Redesigning an antibody against a Fusarium barrel protein

The surface this antibody covered was mostly helical, with a glutamate set among isoleucine, alanine, threonine and phenylalanine side chains, and more charged residues nearby. It belonged to a stress responsive A B barrel domain from Fusarium. None of these antibodies was made or assayed; every structure and outcome was computed.

Target sequence: MSQPIYRVTLFKIPREEDQQKVLDIYNSMPPRVLKGRRPYVRLVTVGKPKPDQRAQGFTVAAVSRFDTPDDMAFYDNECPCHAELKTFAKSVHEGMVMVYFDNELLSI

Starting antibody Fv: VH: EVQLQQSGPELVKPGASVKISCKASGYTFTYYAMNWVKQSHGKNLEWIGLIIPYNDKIRYNQKFKGKATLTVDKSSRTAYMELLSLTSEDSAVYYCARSFLLLMMFNVWGAGTTVTVSS VL: DIQMTQTTSSLSASLGDRVTISCRASQDIRNKLHWYQQKPDGTVNLLIFYAKNLQSGVPSRFSGSGSGTDYSLTISNLEQEDIATYFCQQGLIEPVTFGGGTKLEIK

The two are predicted to dock like this:
Amino acid sequence: MSQPIYRVTLFKIPREEDQQKVLDIYNSMPPRVLKGRRPYVRLVTVGKPKPDQRAQGFTVAAVSRFDTPDDMAFYDNECPCHAELKTFAKSVHEGMVMVYFDNELLSI
Amino acid sequence: EVQLQQSGPELVKPGASVKISCKASGYTFTYYAMNWVKQSHGKNLEWIGLIIPYNDKIRYNQKFKGKATLTVDKSSRTAYMELLSLTSEDSAVYYCARSFLLLMMFNVWGAGTTVTVSS
Amino acid sequence: DIQMTQTTSSLSASLGDRVTISCRASQDIRNKLHWYQQKPDGTVNLLIFYAKNLQSGVPSRFSGSGSGTDYSLTISNLEQEDIATYFCQQGLIEPVTFGGGTKLEIK
Repeated sequence: MSQPIYRVTLFKIPREEDQQKVLDIYNSMPPRVLKGRRPYVRLVTVGKPKPDQRAQGFTVAAVSRFDTPDDMAFYDNECPCHAELKTFAKSVHEGMVMVYFDNELLSI
Repeated sequence: EVQLQQSGPELVKPGASVKISCKASGYTFTYYAMNWVKQSHGKNLEWIGLIIPYNDKIRYNQKFKGKATLTVDKSSRTAYMELLSLTSEDSAVYYCARSFLLLMMFNVWGAGTTVTVSS
Repeated sequence: DIQMTQTTSSLSASLGDRVTISCRASQDIRNKLHWYQQKPDGTVNLLIFYAKNLQSGVPSRFSGSGSGTDYSLTISNLEQEDIATYFCQQGLIEPVTFGGGTKLEIK
């Protein structure tokens, strides 16, 4: 199996209620984001950044993992759960960052 | 093509019950919520409630709790609403409408089912 | 419950006109406001979501505006097919609630 893809998504969402709604949408995903019995996305964690000037105004952070590039493409293009997230986030965020990468941390 | 096909018109007597259906096609039934909306006198729209086919969870407008019962059959991709103890005030057009699970915006509607309660 | 008010229940306009339909919420709904078109045959379509976002496939002559408690749907360059009743709906607090509708006729 090729290396999994890790993805970090950060949102600048000013209202606390809207931040919580994004968290609720993420928390609704794990039991539903399956191809058969296998998840095509794994939400490693999601949360609100702690106060810190280096956070640069970001108020929601998500870390996700995909087993393959095809799984990430499905999440981006065909997943109804992600469509719900994008629809809401687009209406409330003032900026976002998304990066994805292979895990280069080795366990030796 | 995404479609919601509702059952035909119903003429029923006061005190009886009626069960109307909404068959979904063209999308993954378990990824969305199914809502029901009442339209009285061709104008007033009221949200009745929703059911989530994935886990059968139901949320009701408190006004309709005890009046409406929502169910789904996942194998036939069909949602049902049963209306109990009918009165003339239940005469209306009833719509099924699809939404996301947590966003209450109705992006696909059925054609409506007319229920007429008459003596 | 949040009350949604469309004070204009019926409105007549000419082809090519610009029409604005108003909707007021009984409290701040933070742009969680959606617009629907109900055609004379009963067909209902989502037009605008979250106050300003145009649903896919909806003509660009439709637009939404507003914030807080006051929202508007604007139809520019009115066409025959725009004969319908227009409803606003708040999506902030359950039970979600609809305005009383504004019936648009072309004279």

Numbering runs sequentially along each chain, not by an antibody scheme. In the starting model, heavy-chain CDR-H3 lay across target E84, T87 and F88, with the backbone of its L101, L102 and L103 hydrogen-bonded to E84. The other heavy-chain loops met target P31, R32 and P80, while the light chain reached target E17, D18, T87, F88 and S91.

1. Predicted binding after heavy-chain Y32E was worse than that of the starting design. This CDR-H1 tyrosine had rested on target P80. Glutamate traded that contact for a salt bridge with target R32, while heavy-chain Y31 and Y54 lost their hydrogen bonds to the target backbone. The charge pair apparently could not repay those losses.

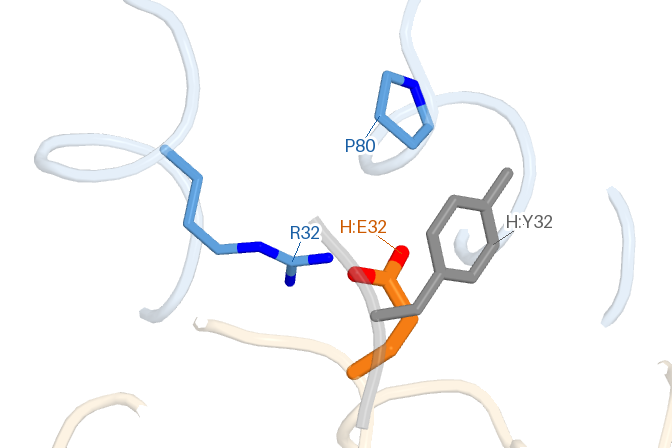
Heavy-chain Y32E beside target R32 and P80, with the old side chain gray, the new one orange and target residues blue. In every panel, a dashed line is a polar contact in that particular model; only those that persist from model to model count as bonds in the text.

2. With heavy-chain F100W and L103K, the antibody was predicted to bind far less avidly. In CDR-H3, F100 had covered target A83, E84 and T87, and L103 had covered E84, T87 and F88. The candidate could not be placed reliably. Extra bulk or a partly buried charge might have been responsible, but the swaps were not separated.

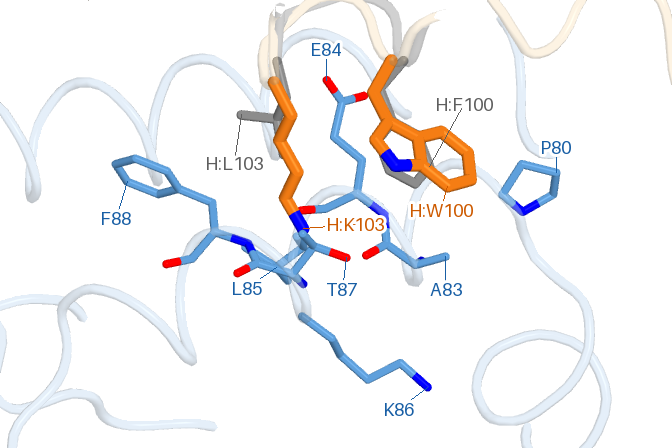
Heavy-chain F100W and L103K laid onto the earlier pose, near target A83, E84, T87 and F88.

3. Modelled binding after heavy-chain L102E was far weaker. Leucine had lain against target I25 and E84, its backbone hydrogen-bonded to K21 and E84. No dependable binding geometry emerged for glutamate, whose negative charge probably sat badly between a hydrocarbon side chain and another acid.

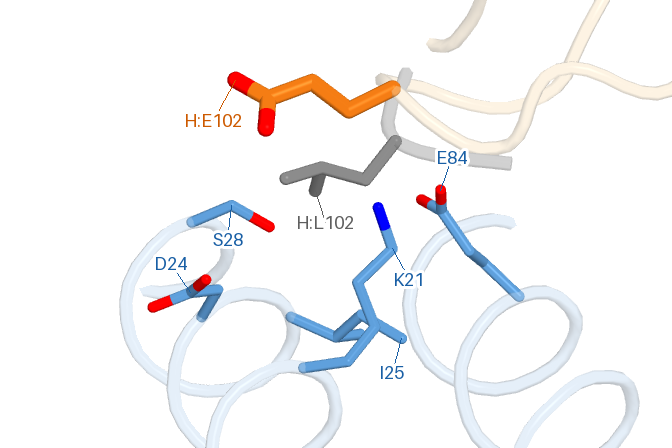
Heavy-chain L102E laid onto the earlier pose, near target K21, D24, I25 and E84.

4. The heavy-chain T28W candidate behaved as an improved binder in the prediction. Threonine, in CDR-H1, had made no consistent contact, whereas tryptophan reached target F74 and P80. Covering those nonpolar rings with a broad indole plausibly outweighed losses elsewhere, including the hydrogen bond from heavy-chain Y54 to target P31. The swap was carried forward.

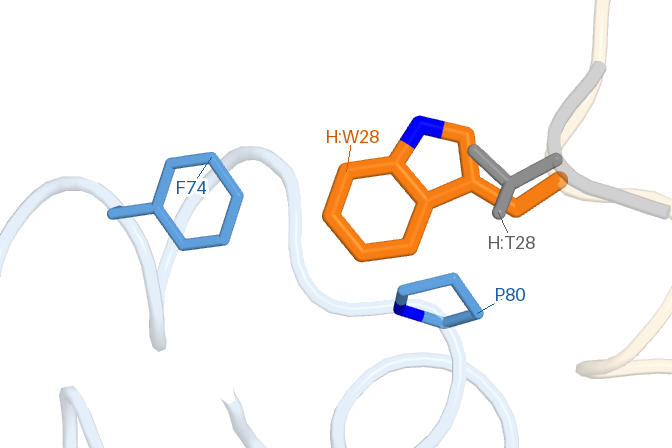
Heavy-chain T28W with target F74 and P80.

5. With heavy-chain F100A and L103P, the antibody was expected to bind much less tightly than the best design so far. Both original residues had pressed against target E84 and T87, and the new arrangement was uncertain. Alanine removed a ring and proline removed a backbone NH able to bond to E84, so either could have done the damage.

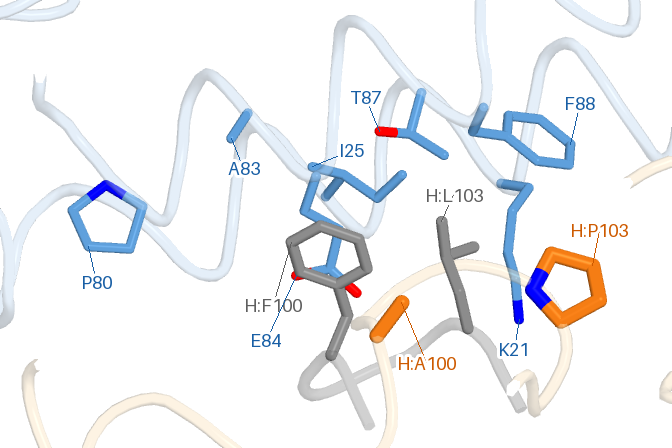
Heavy-chain F100A and L103P superimposed on the earlier pose, with target A83, E84, T87 and F88.

6. Heavy-chain L102N greatly hurt computed binding. Leucine had been touching target D24, I25 and E84, but asparagine yielded no trustworthy complex. Since asparagine is neutral and similar in size to leucine, the result suggested that this site needed nonpolar surface, beyond simply avoiding a negative charge.

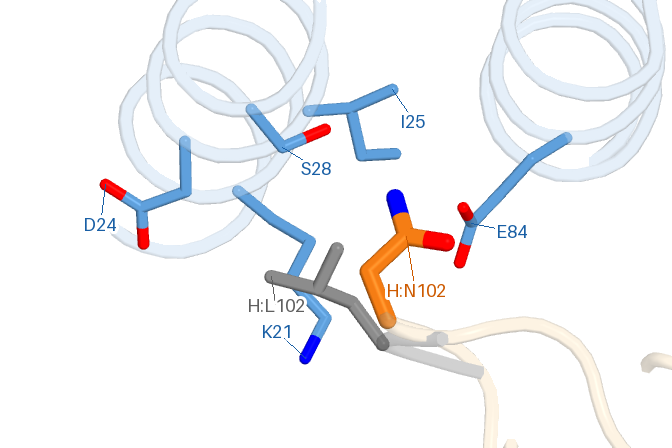
Heavy-chain L102N superimposed on the earlier pose, with target K21, D24, I25 and E84.

7. After heavy-chain Y54W, predicted binding was worse than that of the best design so far. The CDR-H2 tyrosine had leaned on target R32, while tryptophan only grazed P31. Heavy-chain L101 regained contact with target R32, but the larger ring seemed to fit this spot less well.

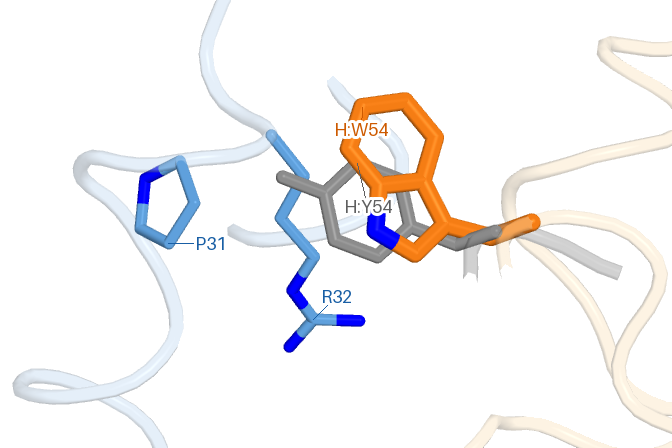
Heavy-chain Y54W with target P31 and R32.

8. With heavy-chain L102Y, the modelled antibody bound less avidly. Tyrosine kept contact with target I25 and E84 and reached S28, but lost D24 and the backbone hydrogen bond to K21. Its ring may have supplied the nonpolar surface while nudging the loop out of position.

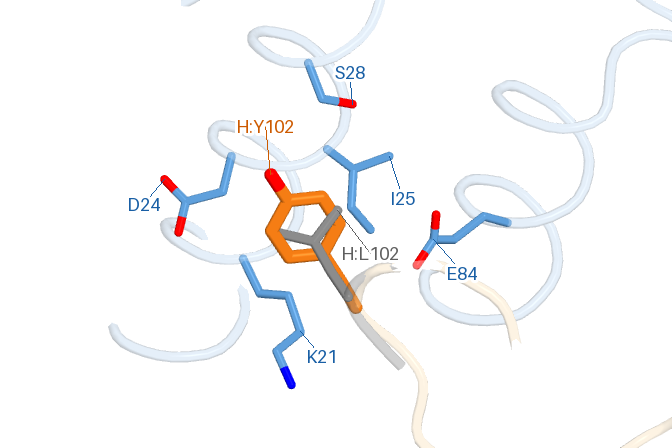
Heavy-chain L102Y among target K21, D24, I25, S28 and E84.

9. Computed binding after heavy-chain F100N was much weaker. Without the phenyl ring over target A83, E84 and T87, the antibody had no well-defined placement. Made alone, this swap showed that the position mattered in its own right, probably because a small polar amide could not replace the ring's broad face.

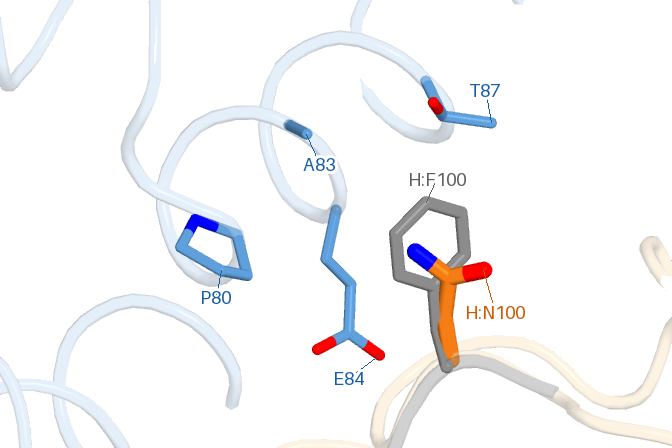
Heavy-chain F100N laid onto the earlier pose, near target P80, A83, E84 and T87.

10. With light-chain R30K, the antibody was expected to bind less tightly. In CDR-L1, lysine preserved arginine's salt bridge to target E17 and its packing against R15 and E17, and it even eased the close approach to the positive charge of R15. The contacts did not explain the decline.

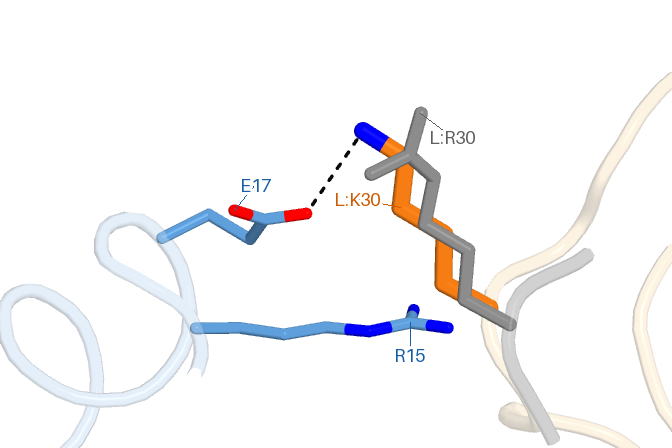
Light-chain R30K with target R15 and E17.

11. Heavy-chain L103V neither helped nor hurt predicted binding. Valine lost target T87 but still touched E84 and F88 and kept the backbone hydrogen bond to E84. Among other shifts, light-chain Y50 picked up target T87. A smaller aliphatic side chain seemed sufficient, though with no gain, leucine stayed.

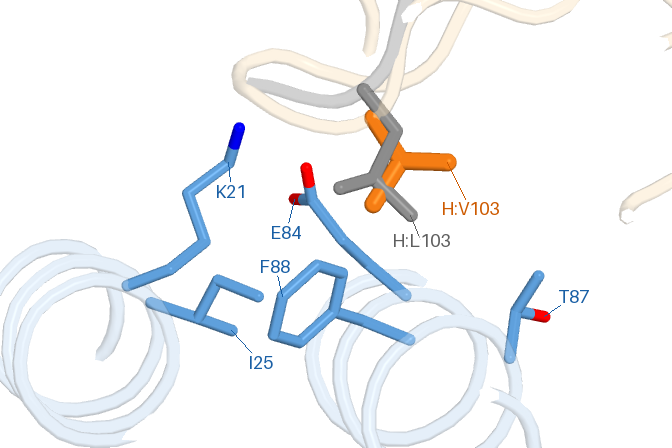
Heavy-chain L103V near target E84, T87 and F88.

12. Modelled binding after heavy-chain L101P was better than that of the best design so far. Proline only brushed target R32 and E84, and both this position and heavy-chain L103 lost their backbone hydrogen bonds to E84. Meanwhile, heavy-chain Y31 and Y54 gained hydrogen bonds to target R32 and P31, respectively. Proline restricts backbone motion and may have held CDR-H3 in a useful shape. It was kept alongside T28W.

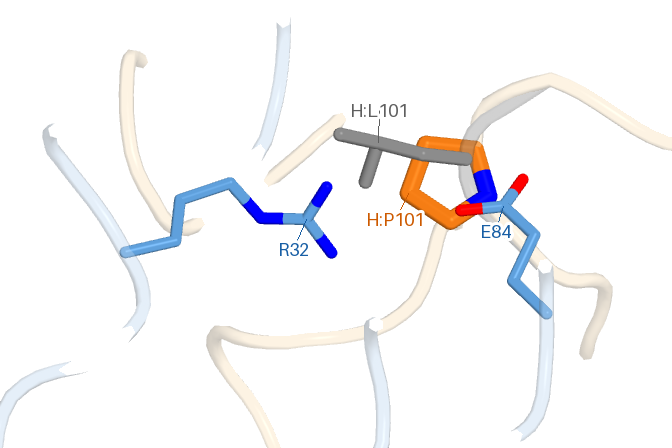
Heavy-chain L101P with target R32 and E84.

13. With heavy-chain L103F, the antibody was predicted to bind far less avidly. Phenylalanine met target E84, T87 and F88 just as leucine had, although heavy-chain Y54 lost its hydrogen bond to target P31. The ring may have crowded the site, but the contacts alone did not account for so large a drop.

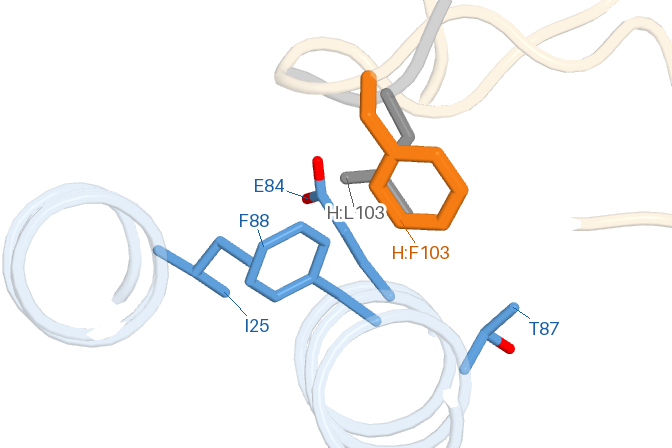
Heavy-chain L103F among target I25, E84, T87 and F88.

14. Predicted binding after heavy-chain F100L was far weaker. Phenylalanine had spanned target A83, E84 and T87, and with leucine the complex could not be modelled with confidence. Together with the asparagine result, this suggested that the ring's size and flatness mattered as well as its hydrophobicity.

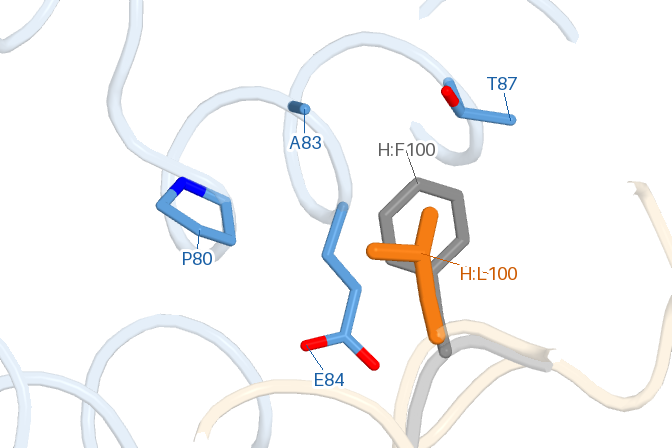
Heavy-chain F100L superimposed on the earlier pose, with target P80, A83, E84 and T87.

15. The heavy-chain L102I candidate behaved as a poorer binder in the model. Isoleucine sat against target K21, I25 and E84, and heavy-chain L103 recovered its hydrogen bond to E84. Like tyrosine, however, isoleucine lost target D24 and the backbone bond to K21. Branching closer to the backbone may have disturbed the fit.

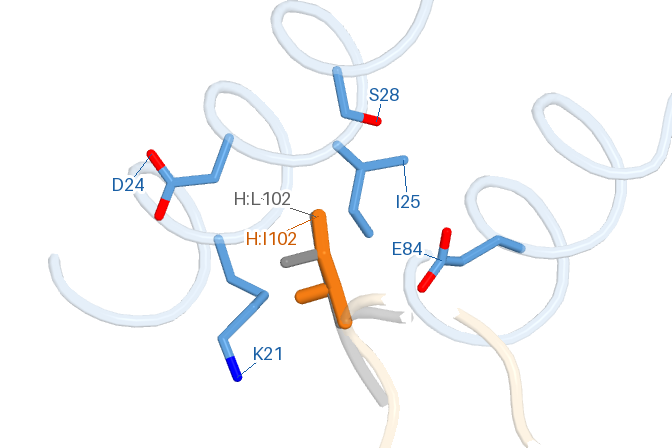
Heavy-chain L102I among target K21, D24, I25, S28 and E84.

16. With heavy-chain Y31G and light-chain K32H, the antibody was expected to bind more tightly. Glycine gave up tyrosine's hydrogen bonds to target R32 and most of its packing against R32, P80 and C81. Histidine lost lysine's salt bridge to target D18 and only skimmed F88. Elsewhere, heavy-chain P101 settled against target R32, heavy-chain L103 regained its bond to E84, and light-chain R30 moved its salt bridge from target E17 to D18. The loops may have seated better, though neither swap could be credited alone. Both were carried forward.

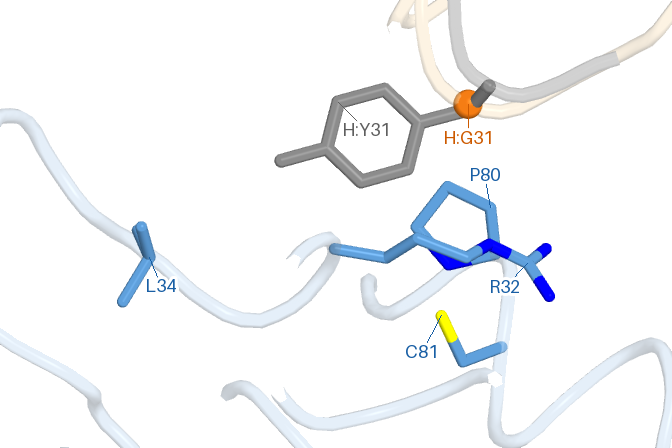
Heavy-chain Y31G with target R32, L34, P80 and C81.

17. Heavy-chain M105I left computed binding about the same. The CDR-H3 methionine had rested on target T87, which isoleucine scarcely reached. That contact apparently contributed little, and methionine was retained.

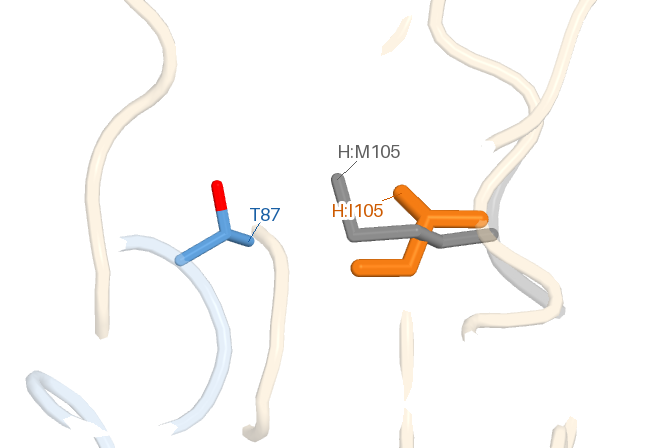
Heavy-chain M105I beside target T87.

18. Predicted binding after heavy-chain L103F, now on the updated background, was far worse than that of the best design so far. Phenylalanine kept the backbone bond to target E84 and touched T87 and F88, but neither it nor heavy-chain L102 still packed against E84. Light-chain Y50 also lost target F88, and light-chain R30 lost its salt bridge. Crowding was again a plausible cause.

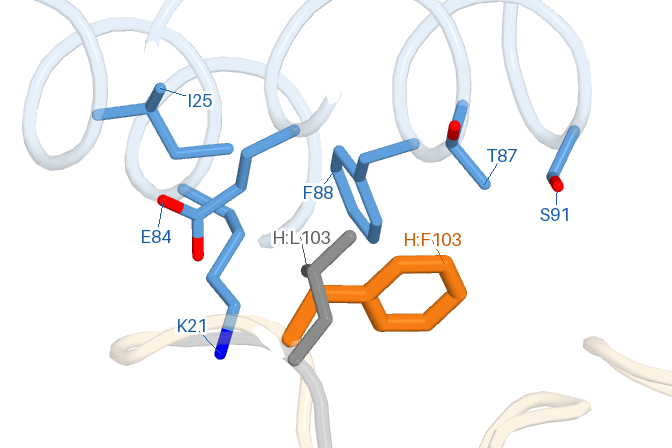
Heavy-chain L103F near target E84, T87, F88 and S91.

The best design overall was candidate 16, carrying heavy-chain T28W, Y31G and L101P with light-chain K32H. It was predicted to bind far better than the starting antibody, and its interface was modelled with confidence.

Final antibody Fv: VH: EVQLQQSGPELVKPGASVKISCKASGYWFTGYAMNWVKQSHGKNLEWIGLIIPYNDKIRYNQKFKGKATLTVDKSSRTAYMELLSLTSEDSAVYYCARSFPLLMMFNVWGAGTTVTVSS VL: DIQMTQTTSSLSASLGDRVTISCRASQDIRNHLHWYQQKPDGTVNLLIFYAKNLQSGVPSRFSGSGSGTDYSLTISNLEQEDIATYFCQQGLIEPVTFGGGTKLEIK

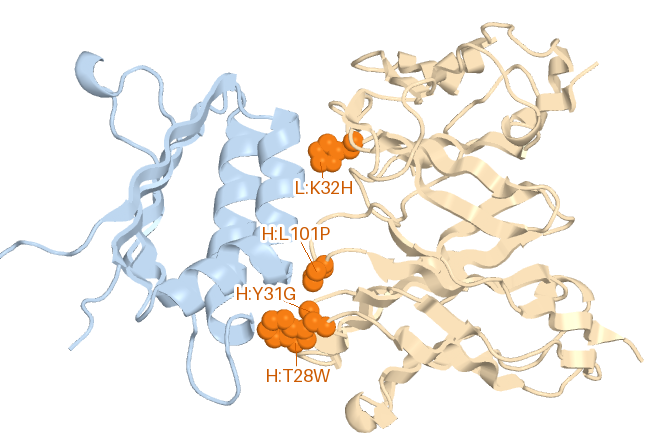
The whole final complex, with the target pale blue, the antibody pale orange and side chains that differ from the start as orange spheres.

For this target, the predictions favored a closely fitted, nonpolar heavy-chain CDR-H3. That meant phenylalanine at 100 over target A83, E84 and T87, leucine at 102 against target I25, and leucine or valine at 103 against target F88. The loop met the charges of target K21 and E84 through its backbone. Proline was preferred at heavy-chain 101, while 105 accepted methionine or isoleucine.

Around that core, the models favored heavy-chain aromatics: W28 on target Y40, F74 and P80, Y32 on target P80, and Y54 on target P31 and R32. Arginine did better than lysine at light-chain 30, and heavy-chain G31 with light-chain H32 helped as a pair. Light-chain F49 and Y50 covered target T87, F88 and S91 but were never varied.

The predictions argued against polar residues at heavy-chain 102 and, less sharply, tyrosine or isoleucine there. They also disfavored losing the ring at heavy-chain 100, putting phenylalanine at 103, enlarging Y54 to tryptophan, or trading the packing of Y32 for a salt bridge.